# Mutating a minibinder against ribonuclease VapC

The binder covered a largely helical surface of ribonuclease VapC from Acidobacteriota, where aromatic side chains lay among charged and polar ones. Nothing was assayed: all structures and effects on binding were computed predictions.

Target sequence: MKSSLFPDVNVWLALTHNRHIHHRIAAEWFQQSDGPLFFCRFTQLGLLRLLTNEQVMGVDVLGQRAAWQAYHRWFQDERIEFHREPESPEFEQRFQELSSKASPSPKLWADAYIAAFAKTAGMTLVTFDRAFQAMTSVRATVLSADGPS

Starting binder, 68 residues: RRFFRYYPPDSPDYRFYLRFRRFLKGHGSFTKRQRRELFLDYVFSGQQLERDPEAAFREFDEILRRFA

Modelled complex:
């Protein structure tokens, strides 16, 4: 059975930007993966922002039109689809549960959103960040130099 | 399902896509892995299309020669 795959923003960036430090790791996974791969609005916006950010891309930074074309070019691979945000009440409930902490944690908002999206849509999150392994309620594949885990 | 494209037929993006597709059709024996590897090269090379379409095509043609 093929899993529906949900790469986070940084995995999409690593795939899109050949000089990214994790490009080779992401590319190896991409070449071997069999499931459909999904963008959502959050990862679309995230990728577009990063591709147009000179601090991220350096000399390879894209203009706005080029970033859009880079995003659209991905959809020439028939495995790649767009998934709208889940409309069920469970999505916001899961997002709130995964982001609930007593102390401030600004980084957690994005991680909790992506995890809640993947869980509610029945997808496997694909990421470089091992922190997602601690989120026992979401399936995650963590990419590293030693291969996916 | 596919909502991926708005490529006018006279655009560099559409011509670049056709170049990629014609190459794949000429090499039907490529494995899934090989096609996906080339697709990543297509995505990367296409990023130059807005700034310098001639360079994008030239560099992609060089990649295609090495791939064949």

The binder's second helix made most of the starting contacts, running from R36 near target D34, past target F30 and W74, to E50 near target R65. Each variant was compared with the parent sequence, meaning the best design up to that point.

## 1. R36Y and L40K

For predicted binding to the target, R36Y with L40K was very harmful. Binder R36 had formed a salt bridge with target D34, while L40 had rested against target A27, F30 and W74. The variant could not be placed reliably. Losing the bridge and putting a charge into a hydrophobic patch may both have contributed.

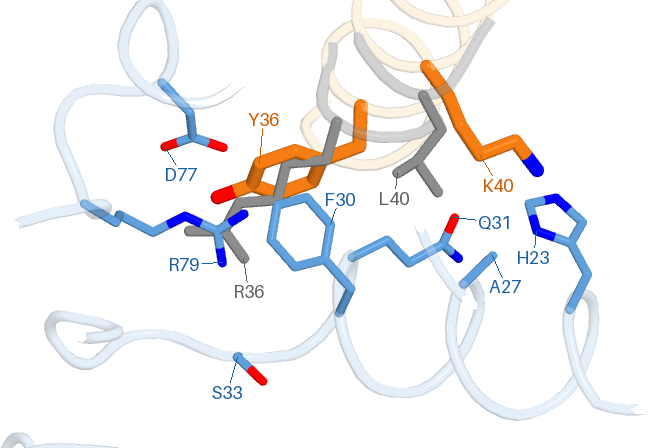
R36Y and L40K near target F30, Q31 and R79, with old side chains gray, new ones orange and target residues blue. Each close-up shows one of several predicted models, with close polar atoms joined by dashes; a bond that most other predictions lack is treated as absent in the text.

## 2. R36E and E50D

For this binder, R36E with E50D was predicted to hinder binding severely, and no dependable binding mode emerged. Glutamate reversed the charge that had paired with target D34. Aspartate kept the charge that had paired with target R65 but shortened its reach, so both ends of the helix may have suffered.

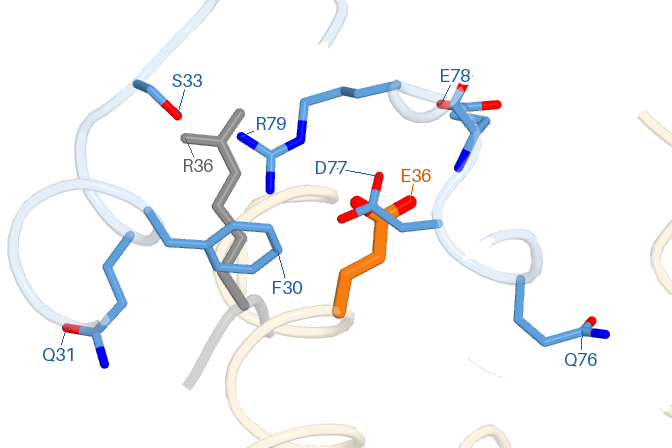
R36E, overlaid on the parent's pose, near target Q31, D77 and R79.

## 3. F4Q and R36K

Following F4Q and R36K, the modelled complex was less stable. Binder position 4 had no lasting contact in either form. Lysine retained the hydrogen bond to the backbone of target S33, but lost the one to Q31 and the salt bridge to D34. Arginine's branched tip probably served more partners than a single amine could.

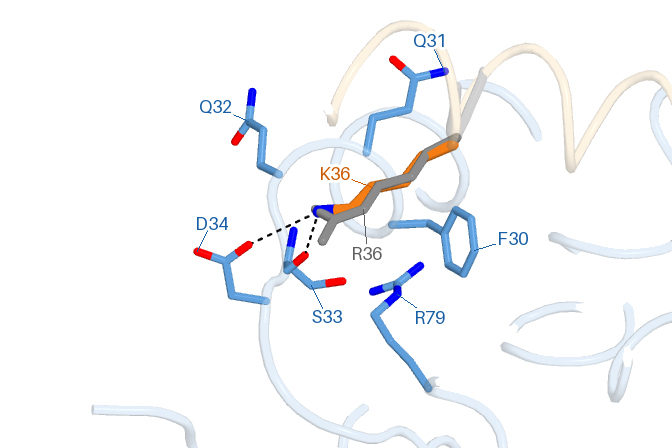
R36K beside target Q31, S33 and D34.

## 4. D13E and R15L

The bottom line on D13E with R15L was improved predicted binding, and this variant became the parent sequence. The longer E13 kept the salt bridge to target R73 and now also lay against that residue. Elsewhere, binder Y7 gained a hydrogen bond to target H72, and V43 a backbone hydrogen bond to target R73. Position 15 made no consistent contact, although leucine could have helped indirectly.

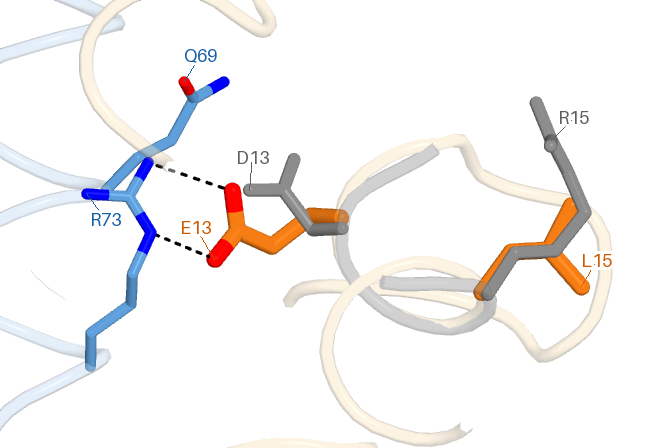
D13E and R15L with target Q69 and R73.

## 5. Y17K and F44P

Y17K with F44P left the design a much weaker binder in the prediction, with no trustworthy placement. Binder Y17 had hydrogen-bonded to target Q76, and F44 had touched target N18. Proline lacks the backbone NH that a helix needs, so it plausibly distorted the main binding helix.

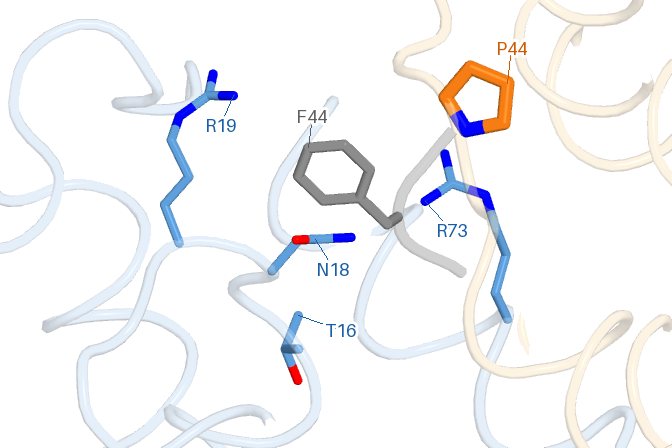
F44P, superimposed on the parent's pose, near target T16 and N18.

## 6. L49N and E50L

For computed binding, L49N with E50L was highly detrimental. Binder L49 had only grazed target R73, whereas E50 had made a salt bridge to target R65 and a hydrogen bond to Q69. Leucine could supply neither, a likely cost, though the variant's position was too uncertain to inspect.

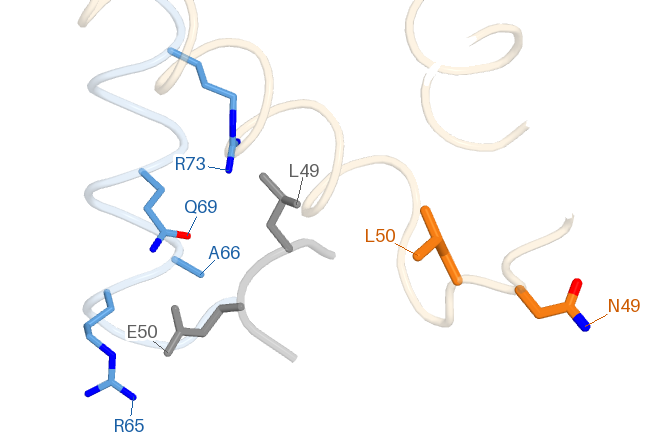
L49N and E50L, laid onto the parent's pose, near target R65, Q69 and R73.

## 7. R2L and Y7L

For this binder, R2L with Y7L greatly hindered predicted binding. Position 2 had no persistent contact before or after. Y7 had leaned on target Q69 and H72 and hydrogen-bonded to the latter, but leucine did none of this. Binder F3, Y6 and E13 also lost contacts, suggesting that Y7 had steadied the surrounding loop.

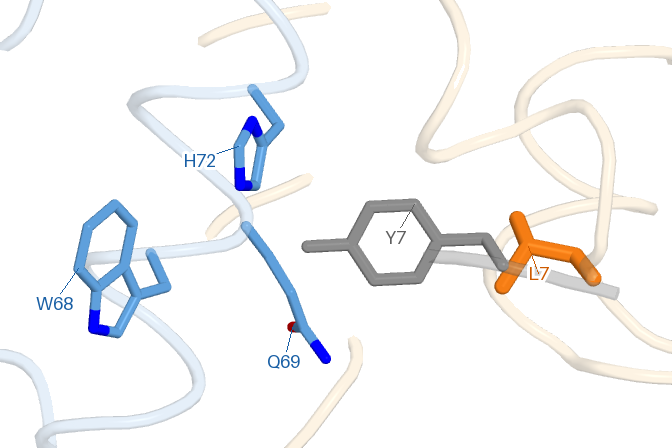
Y7L near target W68, Q69 and H72.

## 8. E13Y and Q47H

Following E13Y and Q47H, the complex was predicted to be far less stable, and its geometry was unresolved. Tyrosine removed the charge facing target R73. Binder Q47 had hydrogen-bonded to the backbone of target T16, an interaction that a stiffer histidine may have been unable to reproduce.

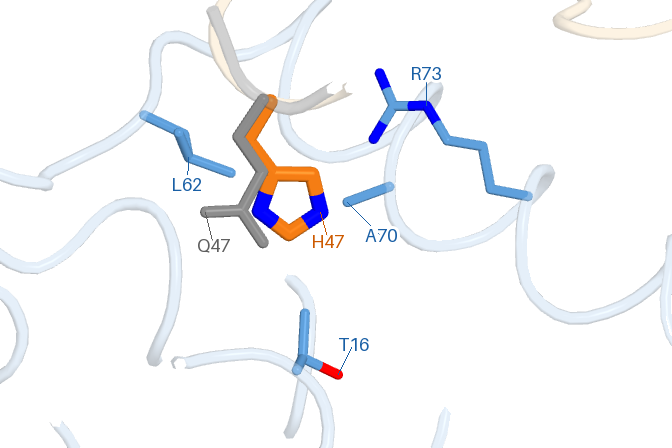
Q47H, overlaid on the parent's pose, near target T16 and L62.

## 9. F3P and F39S

The net result of F3P with F39S was much poorer predicted binding. Proline gave up F3's contacts with target H72 and Q76, and binder Y7 also let go of target H72. Serine lost F39's contact with target W74 but hydrogen-bonded to Q76 and D77. Disruption of the binder's loop was one plausible cause, though neither mutation was tested alone.

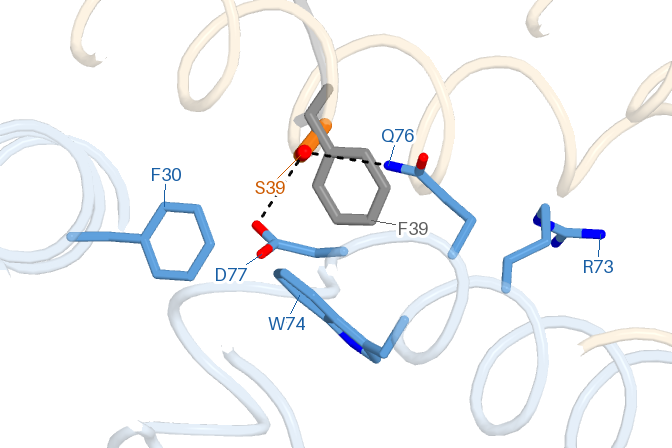
F39S among target F30, W74, Q76 and D77.

## 10. Y6N and F44L

Y6N with F44L made the design a stronger predicted binder, and both mutations were carried forward. N6 still touched target H72. Where F44 had met only target N18, leucine also reached T16 and H23, suggesting that a smaller, branched side chain fitted this edge better than a flat ring.

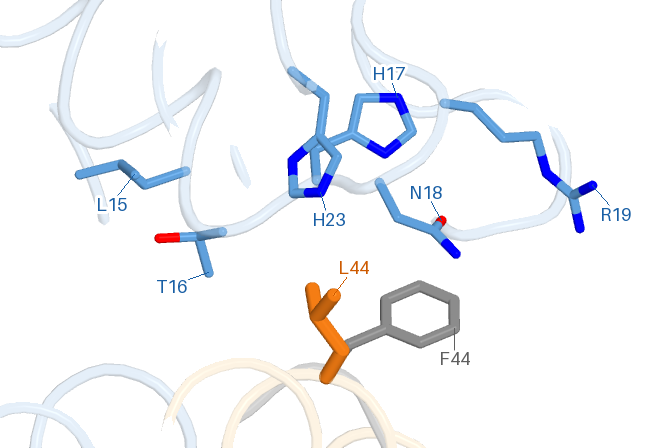
F44L beside target T16, N18 and H23.

## 11. V43E and Q47L

For modelled binding, V43E with Q47L was very damaging, leaving no credible docked arrangement. Binder V43 had sat against target W74, where burying a carboxylate would probably be costly. Leucine at 47 also lacked the amide with which glutamine could bond to the backbone of target T16.

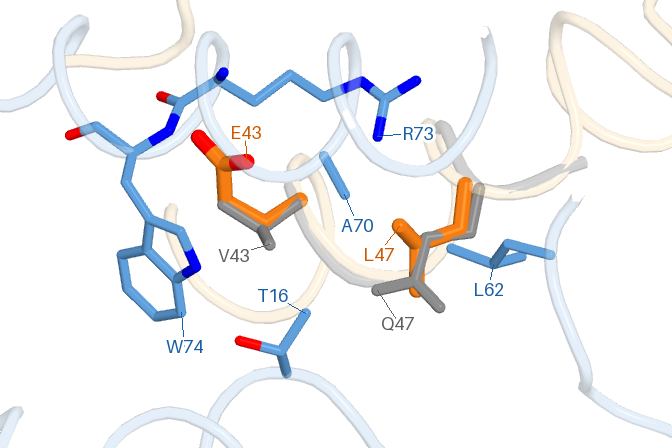
V43E and Q47L, superimposed on the parent's pose, near target T16, L62 and W74.

## 12. L40F and E50S

In this binder, L40F with E50S was expected to hinder binding sharply. L40 had nestled among target A27, F30, Q31 and W74, perhaps too snugly to admit a ring. Serine could not replace the salt bridge from E50 to target R65. No reliable complex was available to separate these explanations.

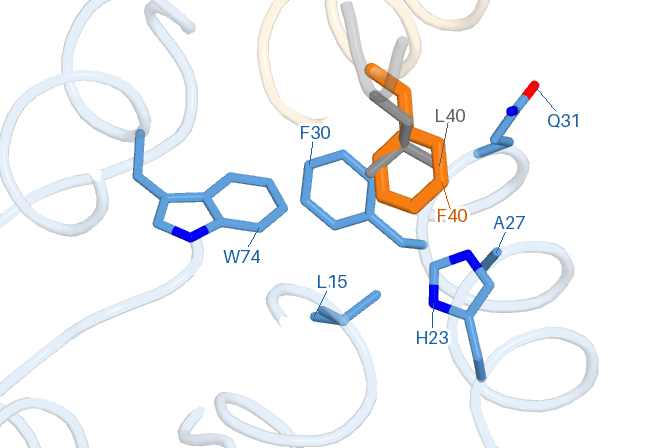
L40F among target A27, F30, Q31 and W74.

## 13. E13Q and L40A

Following E13Q and L40A, the computed complex was much less stable, with no settled orientation. Glutamine preserved the length of E13 but not its charge attraction to target R73. Alanine probably left unfilled the space that L40 had occupied against target F30 and W74.

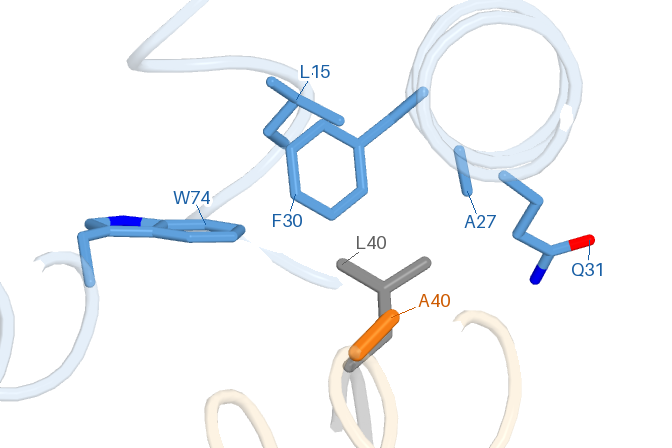
L40A facing target A27, F30 and W74.

## 14. Y7A and G46Q

The bottom line on Y7A with G46Q was far poorer predicted binding and an uncertain placement. Alanine removed the ring and hydroxyl that had engaged target H72. Binder G46 had made a backbone hydrogen bond to target R73, an approach possibly too close to leave room for glutamine.

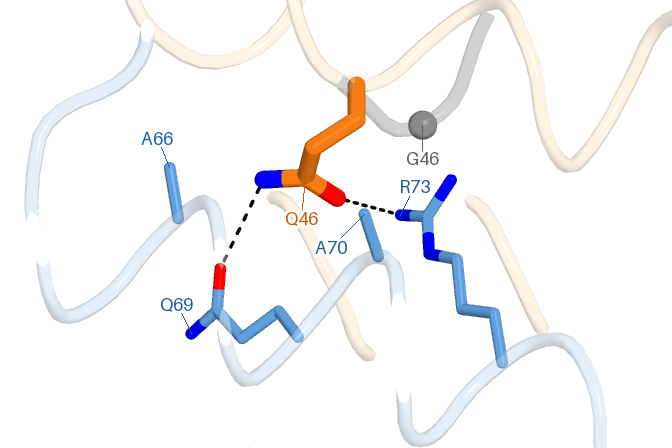
G46Q near target Q69, A70 and R73.

## 15. R33Y and Y42F

R33Y with Y42F left the design a weaker binder by prediction. The local contacts did not explain this: Y33 pressed against target Q31 and Q32, which arginine had merely brushed, and F42 stayed against target R73 and Q76. The cost may have arisen elsewhere, as binder E13 lost its salt bridge to target R73 and Y17 its hydrogen bond to target Q76.

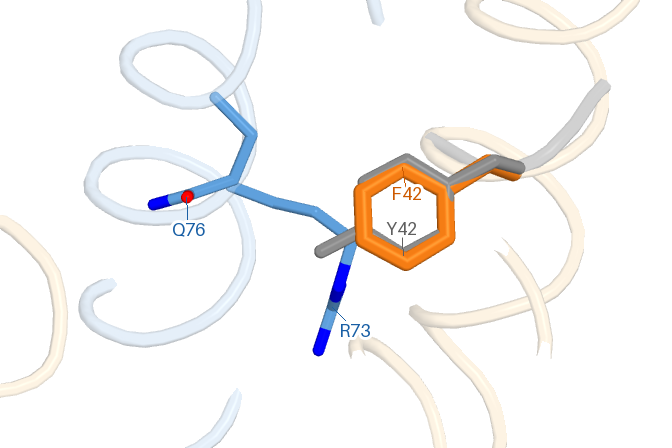
Y42F beside target R73 and Q76.

## 16. E37A and F39S

For predicted binding, E37A with F39S was beneficial, and the variant became the parent sequence. Alanine kept the contact with target Q31. Serine traded packing against target F30 and W74 for hydrogen bonds to Q76 and D77, while binder F16 and F20 gained contacts with target R73 and Q76, respectively. This pointed to F3P as the likelier liability in variant 9, although the parent sequences differed.

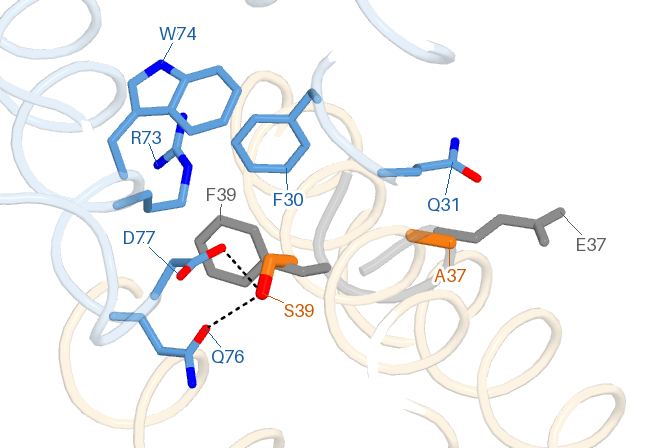
E37A and F39S with target Q31, Q76 and D77.

## 17. D10G and Y17R

For this binder, D10G with Y17R hindered modelled binding. Position 10 had no regular contact either way, and R17 still touched target Q76. However, hydrogen bonds from binder S39 to target Q76 and from binder E50 to target Q69 disappeared. A looser loop or altered helix packing might have been responsible.

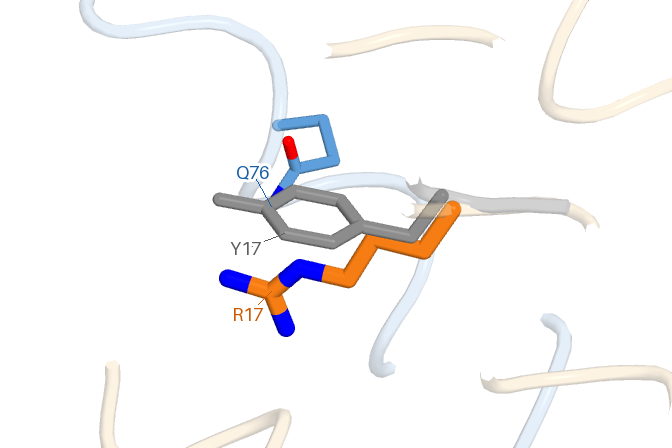
Y17R beside target Q76.

## The resulting design and the target's preferences

Variant 16 was the best overall, with far better predicted binding than the start. It carried Y6N, D13E, R15L, E37A, F39S and F44L.

Final sequence: RRFFRNYPPDSPEYLFYLRFRRFLKGHGSFTKRQRRALSLDYVLSGQQLERDPEAAFREFDEILRRFA

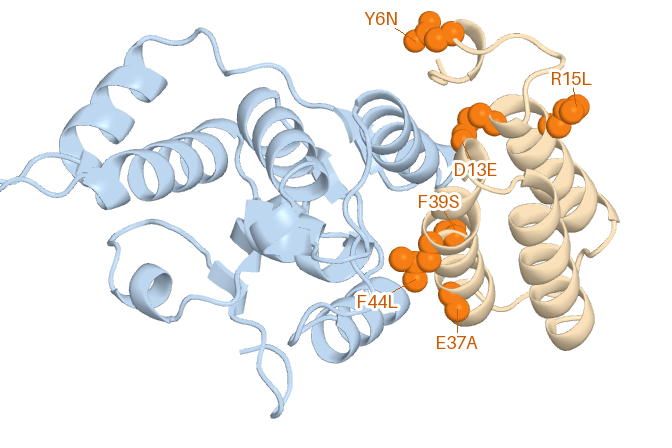
The final complex, with the target pale blue, the binder pale orange and side chains that differ from the start as orange spheres.

Because mutations came in pairs, preferences at single positions remained inferences. The predictions favored an intact second helix with medium-sized aliphatic side chains: L40 and V43 against target W74, and L44 beside target T16 and N18. Around these they favored complementary charges, with binder R36 facing target D34, E13 facing target R73 and E50 facing target R65.

The favored design also had hydrogen bonds from binder Y7 to target H72, S39 to target Q76 and D77, and Q47 to the backbone of target T16. Aromatic residues at binder positions 3, 16, 17, 20 and 42 covered target H72, R73 and Q76, and position 46 stayed glycine.

The predictions argued against charges at binder positions 40 and 43, a much larger or smaller residue at 40, bulk at 46, and proline at 3 or 44. They likewise disfavored replacing Y7, Y17 or Q47, and shortening, neutralizing or reversing the salt-bridging side chains at 13, 36 and 50.